# Shaping a minibinder against a Lactococcus garvieae lysozyme

A methionine sits on a helix near the C-terminal end of this lysozyme from Lactococcus garvieae. Together with hydrophobic residues on neighboring strands, it offered an oily patch to a helical minibinder of 86 residues.

Target sequence: AGVTRWTQAQADSAFENDIKKYEKAVNDYFTRSFNQNQFDAMASFTYNLGAGIFAQDGWEKNASNSYITASFPNYINKGSAFEEGLKKRRQAEVNLFNTPVSGGSETNKGEEEMFIIETEKNNYFITDGKFTWISNPGTLNNLKQGLKCPVIKMKDDEMRSMFNKLKG

Starting binder: SEEEEEENQKVAREVFFIIMDARIVFQRSEDLDKYERTYKRAEREIDEYIEKNRNSAVYPMLLKMKSFLNNIYARFMREKKREQQQ

Modelled complex:
């Protein structure tokens, strides 16, 4: 059996299915909303890296903007011939994600108040309204080194006690 | 020095818990006057740390932490006012 030649309608449908696969991956995985620029950046990321990338790498389902933009630079295939091109692509995706949507966007410029809580057992990312464990060492490094996110040190039992009070 | 770094980390930790204790009140109370009293107490306590640490490396972080408290208070106050105006 040779290659099947597609009609225009079949080609349009295959293209739509291919795009929808990656769009669906973003919509199915995350519990937060994205504006159009954020969504386009996530879809570009997923298209490049695969529909299962978020689950494979344990992304937080309600990931903050800062978490997401700090995570993108981890995906540059370090050491490969593609590294430099992927760095540029990830930066373009970060830039797009951070670009406000004209005509009614309520997305603020980046989140200004963010902190890492470092304990003897765990690292946590804290913003206004979000409280997230950091499971990815590359993300932690990017938050500390790239975004200069301040670090607060405490005992893990202190952090857990506070977390329990917040949950009620 | 190591002693200065340890003191700076202790200060940051204590201020963080002042903020989080206030946030717990904002989460659990429906009383807007209590929100304001809680906020003003937390702000005063944080201002004391800021003043004591004006020449310390932790000072810029304390300013960020005060802004963090302010943002939390504004968000909860806005949300509760909206709920009570139904």
């Amino acid at each position: 059996a040779g290659v099947t030649r597609w009609t225009q309608a079949q080609a349009d449908s295959a293209f739509e299915n291919d795009i929808k696969k990656y769009e669906k991956a973003v919509n199915d995985y995350f519990t937060r909303s994205f504006n159009q620029n954020q969504f386009d950046a996530m879809a570009s990321f997923t298209y490049n890296l695969g529909a299962g990338i978020f689950a494979q790498d344990g992304w937080e389902k309600n990931a903050s903007n800062s978490y997401i933009t700090a995570s993108f630079p981890n995906y540059i295939n370090k050491g490969s011939a593609f590294e430099e091109g992927l760095k540029k692509r990830r930066q373009a995706e970060v830039n797009l994600f951070n670009t406000p949507v004209s005509g009614g966007s309520e997305t603020n410029k980046g989140e200004e108040e963010m902190f890492i809580i470092e304990t003897e057992k765990n690292n946590y990312f804290i913003t206004d309204g979000k409280f997230t464990w950091i499971s990815n060492p590359g993300t932690l490094n990017n938050l500390k080194q790239g975004l200069k996110c301040p670090v607060i040190k405490m005992k893990d039992d202190e952090m857990r006690s506070m977390f329990n009070k917040l949950k009620g | 020095s190591e002693e200065e770094e340890e003191e700076n980390q202790k200060v940051a930790r204590e201020v963080f818990f002042i903020i989080m204790d206030a946030r717990i009140v904002f989460q659990r109370s429906e009383d807007l006057d209590k929100y304001e009293r809680t906020y003003k107490r937390a702000e005063r306590e944080i201002d004391e740390y800021i003043e004591k640490n004006r020449n310390s490396a932790v000072y810029p972080m304390l300013l960020k932490m005060k802004s963090f408290l302010n943002n939390i208070y504004a968000r909860f106050m806005r949300e509760k006012k909206r709920e009570q105006q139904q």

In the starting model, the binder's first helix laid Phe16, Phe17 and Met20 against that methionine, Met162, while its third helix rested on the target's Phe115 and Pro150. All structures and binding outcomes here came from computer prediction, not from measurement. Each design was made from, and compared with, the parent sequence, meaning the best one up to that point.

## Design 1: R28I

Arg28, on the binder's first helix, hydrogen-bonded to the backbone of the target's Lys165. With isoleucine there, the design ranked worse and was dropped. Ile28 found no steady partner, probably because a short hydrocarbon side chain cannot replace arginine's reach or its hydrogen bond.

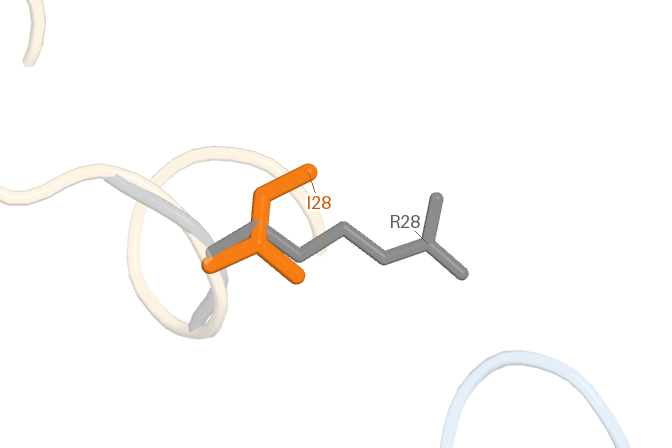
R28I with the old binder laid onto the new pose, the old side chain gray and the new one orange; target residues, blue in these close-ups, are too distant to appear. Each close-up shows one of several predicted models, with close polar atoms joined by dashes; only those that persist from model to model count as bonds in the text.

## Design 2: A12P, Q27D, K64H

On the first helix, Ala12 rested against the target's Ile152, and Gln27 touched Leu166 and hydrogen-bonded to its backbone. Lys64, on the third helix, only grazed the target. The triple mutant ranked about level, so the parent sequence stayed. Pro12 and Asp27 kept only faint contact, while His64 lay against the target's Phe115 and hydrogen-bonded to Glu113 and the Met114 backbone. Gains and losses may have canceled.

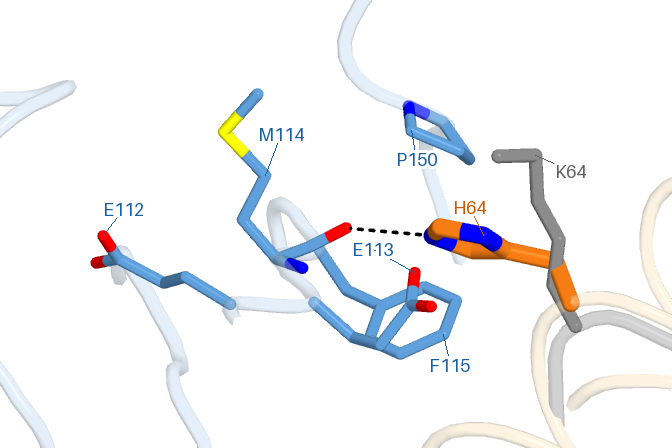
K64H beside the target's Glu112, Glu113, Met114, Phe115 and Pro150.

## Design 3: R23G

Arg23 leaned from the first helix onto the target's Leu166. Swapping it for glycine was predicted to destabilize the complex, and the mutation was discarded. That contact vanished, as did the salt bridge from the binder's Arg13 to the target's Glu158. Glycine offers no side chain and may also have loosened the helix.

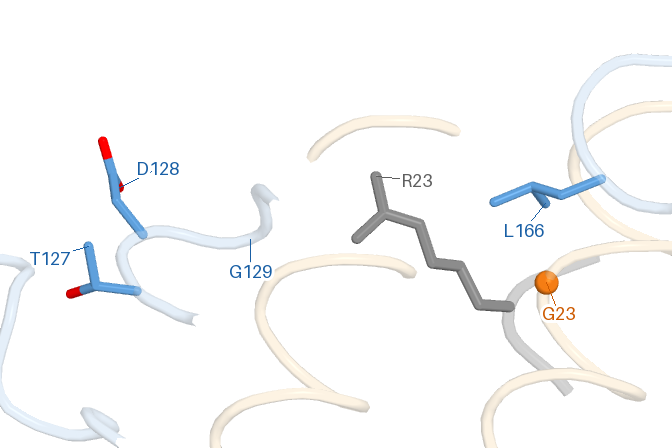
R23G with the target's Thr127, Asp128, Gly129 and Leu166.

## Design 4: E5W, F17A, R75F

The binder's Glu5 had no steady partner, Phe17 covered the target's Met154, Glu158 and Met162, and Arg75 formed a salt bridge with Asp128. This design was expected to be a weaker binder and was set aside. Trp5 reached the target's Lys153, but Ala17 hardly met Met162 and Phe75 lost the bridge. Either loss could have mattered.

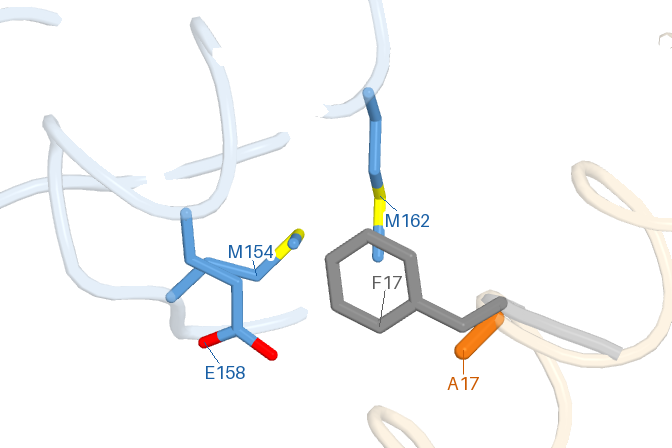
F17A facing the target's Met154, Glu158 and Met162.

## Design 5: E14D, M61Q, R75K

Glu14, on the first helix, made no lasting contact. On the third, Met61 touched the target's Pro150 and Arg75 paired with Asp128. The combination ranked better and became the parent sequence.

Asp14, Gln61 and Lys75 kept the roles of their predecessors, but the binder shifted. Its Phe16 reached the target's Phe115 and its Arg23 gained a salt bridge to Glu113, while Ser67 lost its hydrogen bond there. The new seating may explain the gain, though no single mutation can be credited.

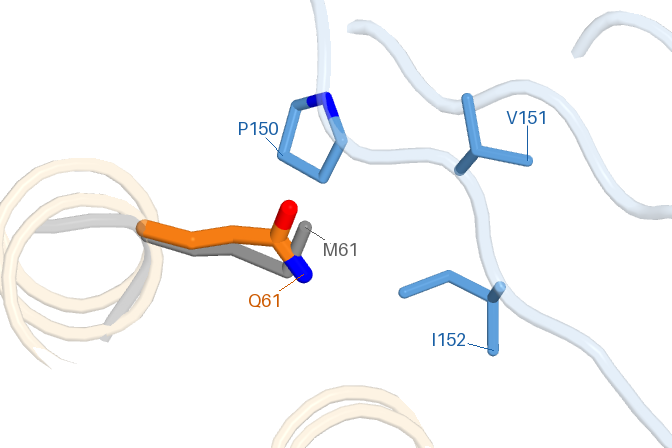
M61Q near the target's Pro150, Val151 and Ile152, with the old binder laid onto the new pose.

## Design 6: Q9E, A12V, R23P

Along the first helix, Gln9 touched the target's Lys153 and Ala12 brushed Ile152. Arg23 now bridged Glu113 and Asp128 while contacting Gly129 and Leu166. The mutant ranked far worse and was not kept. In a shifted pose, Glu9 paired with Lys153 and Val12 met Ile152, but Pro23 only skimmed Leu166. Lost salt bridges and a helix strained by proline are plausible causes, though neither was isolated.

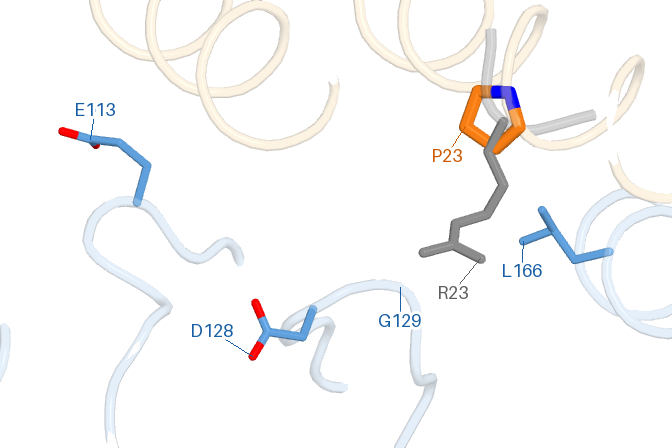
R23P among the target's Glu113, Asp128, Gly129 and Leu166.

## Design 7: R23Y, Q27N, A57V

Besides Arg23 and its salt bridges, this design replaced Gln27, bonded to the target's Leu166 backbone, and Ala57, a loop residue without a steady partner. A much weaker binder was expected, and the parent sequence stood. The pose moved, with Tyr23 settling against the target's Gly129, Phe131 and Leu166. Asn27 lost the hydrogen bond, and Val57 remained unengaged. Neutral tyrosine probably suited the acidic patch poorly, but the other mutations may share responsibility.

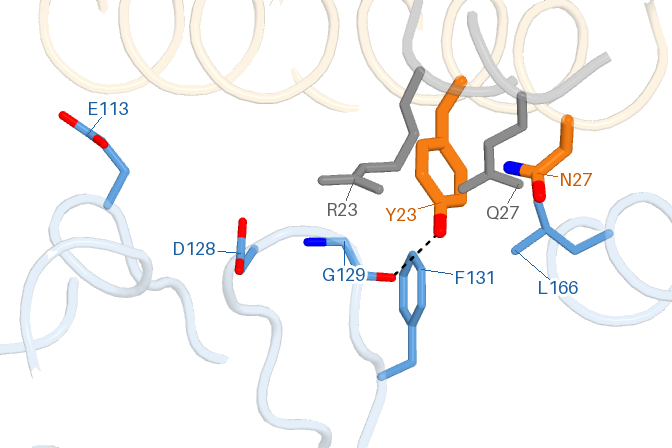
R23Y and Q27N with the target's Glu113, Asp128, Gly129, Phe131 and Leu166.

## Design 8: Y49E

Tyr49, on the binder's second helix, had no regular contact with the target. Glutamate left the ranking essentially unchanged and was not adopted. It found no partner either, which likely explains the indifference.

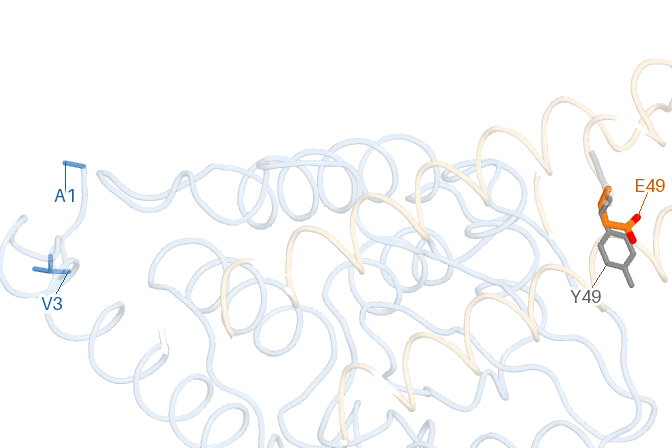
Y49E with the target's Ala1 and Val3.

## Design 9: F16Y

The binder's Phe16 nestled among the target's Phe115, Ile117, Ile126, Ile152, Met154 and Met162. Adding a hydroxyl was predicted to destabilize the complex, so phenylalanine stayed. The binder shifted, and Tyr16 lost touch with Ile126 and Met162. This oily pocket apparently accommodated a polar group poorly.

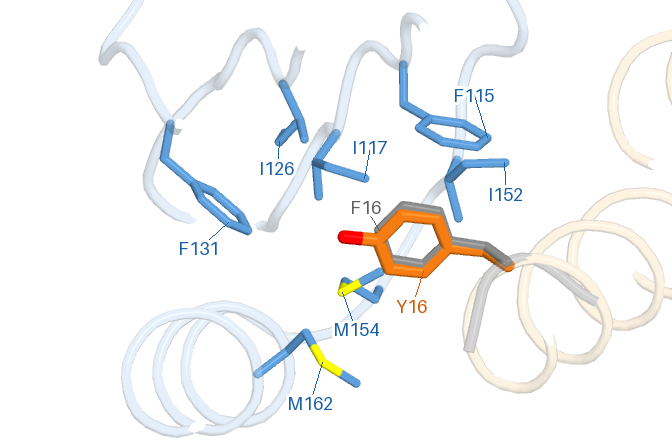
F16Y among the target's Phe115, Ile117, Ile126, Phe131, Ile152, Met154 and Met162.

## Design 10: R44M

Arg44, on the second helix, held no steady contact with the target. The methionine variant ranked much like the parent sequence and was not carried forward. Met44 was equally unengaged, and a shift that brought the binder's Met20 onto the target's Phe115 gave no evident benefit.

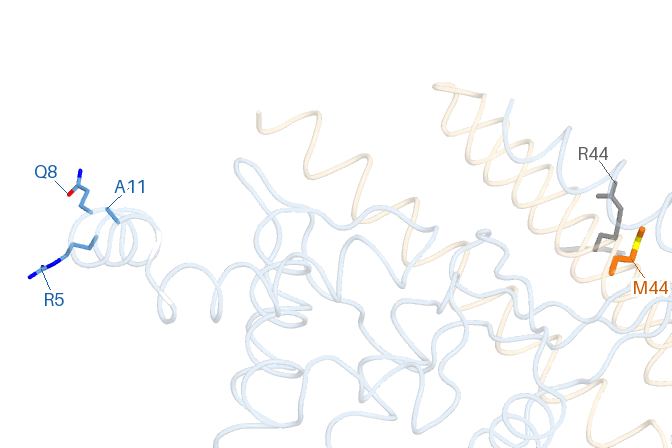
R44M with the target's Arg5, Gln8 and Ala11.

## Design 11: K64Q

By now the binder's Lys64 lay against the target's Pro150 and hydrogen-bonded to the Lys148 backbone. Glutamine was predicted to stabilize the complex, and this design became the parent sequence.

Gln64 kept Pro150, added Leu96 and hydrogen-bonded to Thr99. As the pose shifted, the binder's Glu5 formed a salt bridge with the target's Lys88, while its Ser56 backbone and Tyr59 engaged Arg89. A neutral amide may have fitted this partly hydrophobic spot better than a charge, helping the binder settle against an additional target helix.

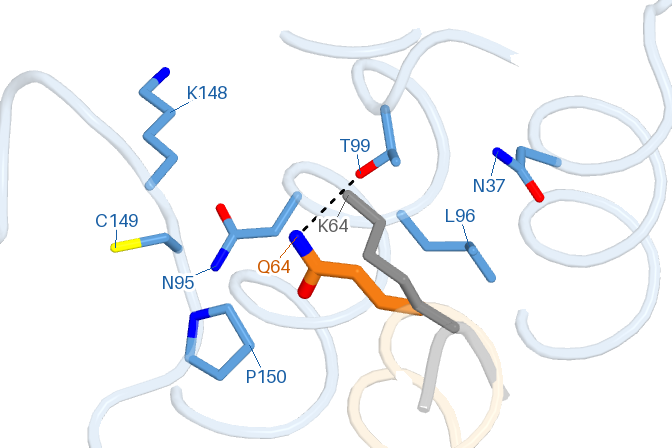
K64Q with the target's Asn37, Asn95, Leu96, Thr99, Lys148, Cys149 and Pro150.

## Design 12: R13Y

On the first helix, Arg13 touched the target's Met154 and hydrogen-bonded to the Lys153 backbone. Tyrosine ranked worse and was rejected. It contacted Ile152 and Met154 and hydrogen-bonded to Glu158, but the binder moved, losing its salt bridge to Lys88 and backbone bonds to Arg89. Those distant losses may have outweighed the local gains.

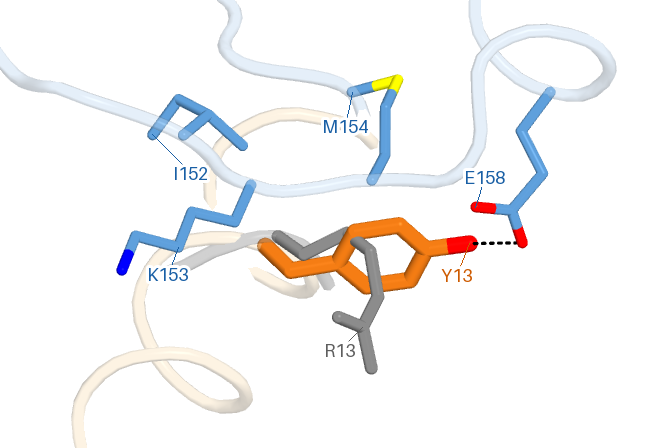
R13Y beside the target's Ile152, Lys153, Met154 and Glu158.

## Design 13: E51G

Glu51, on the second helix, only brushed the target's Phe15. Glycine made no real difference to the ranking, and the parent sequence was retained. The contact stayed marginal, suggesting little depended on it, and a new salt bridge from the binder's Arg78 to the target's Glu111 brought no clear advantage.

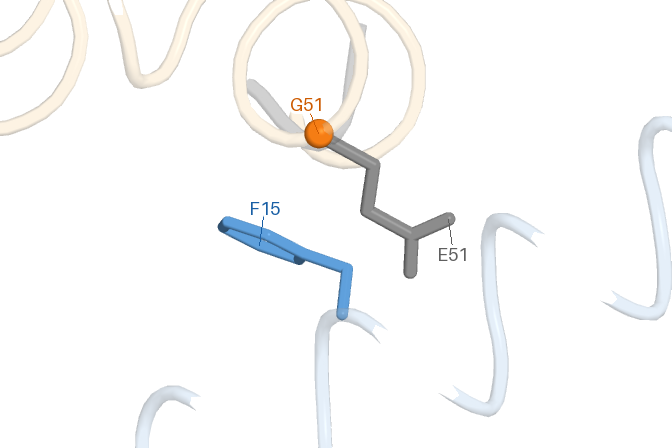
E51G near the target's Phe15.

## Design 14: E5T

Glu5, early in the first helix, was paired with the target's Lys88. The threonine variant was expected to be a weaker binder and went no further. Short and uncharged, Thr5 scarcely reached the lysine. The binder's Arg78 again paired with the target's Glu111, apparently without making up the loss.

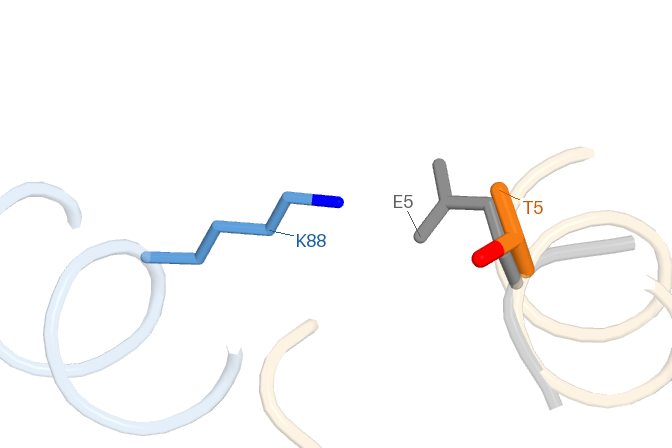
E5T opposite the target's Lys88.

## Design 15: Q9F

The binder's Gln9 rested against the target's Lys153. With phenylalanine, the design ranked worse and was left behind. Phe9 still touched Lys153, while the binder's Tyr59 lost contact with the target's Arg89. The local contacts did not explain the decline.

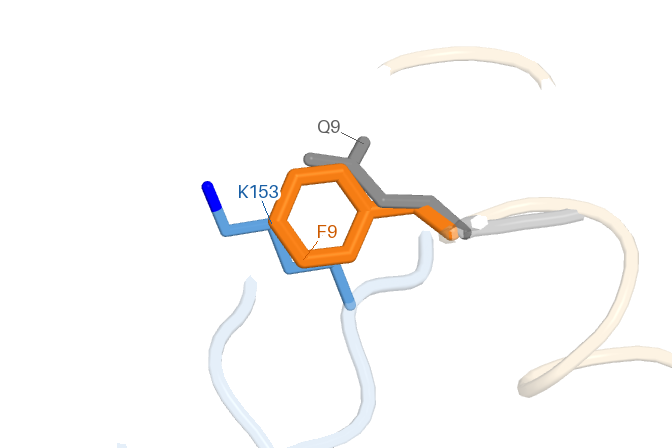
Q9F next to the target's Lys153.

## Design 16: F16K

The binder's Phe16 still filled the hydrophobic pocket between the target's Phe115 and Met162. Lysine was predicted to destabilize the complex severely and was not kept. No reliable pose emerged, so its contacts could not be read. Burying a charge among these oily side chains would likely be costly.

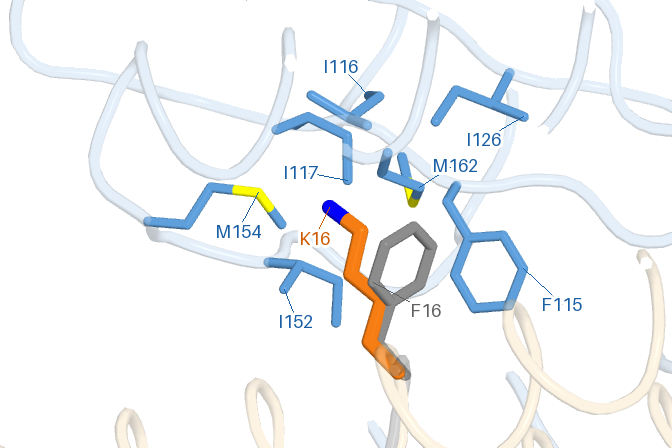
F16K laid onto the earlier design's pose, with the target's Phe115, Ile116, Ile117, Ile126, Ile152, Met154 and Met162.

## What this target wants from a binder

Design 11 was the best overall, carrying E14D, M61Q, K64Q and R75K. It ranked far better than the start, and its interface was predicted with confidence.

Final binder: SEEEEEENQKVARDVFFIIMDARIVFQRSEDLDKYERTYKRAEREIDEYIEKNRNSAVYPQLLQMKSFLNNIYAKFMREKKREQQQ

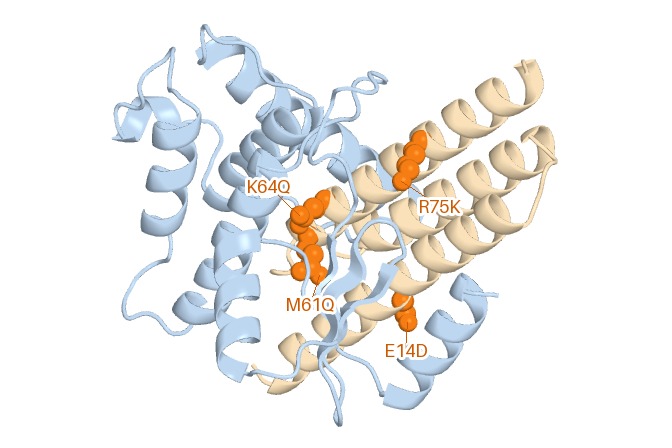
The final complex, with the target pale blue, the binder pale orange and side chains that differ from the start as orange spheres.

The predictions favored a hydrophobic center, with the binder's Phe16 in the target's pocket and Phe17 and Met20 covering Met162. From the third helix, Met65 and Phe68 lay on the target's Phe115 and Pro150, though these two were never mutated.

Around that center, the models favored long polar side chains. The binder's Glu5 complemented the target's Lys88, Arg23 met Glu113 and Asp128, and Lys75 also paired with Asp128, although position 75 was never changed alone. Arg13, Gln27 and Arg28 reached target backbone atoms. Neutral glutamine was preferred to lysine at binder position 64, beside the target's Leu96 and Thr99.

The predictions argued against a hydroxyl or charge at position 16, aromatic replacements at 9 and 13, and shorter, uncharged residues at 5, 23 and 28. The mutations tried at 44, 49 and 51, on the second helix, mattered little.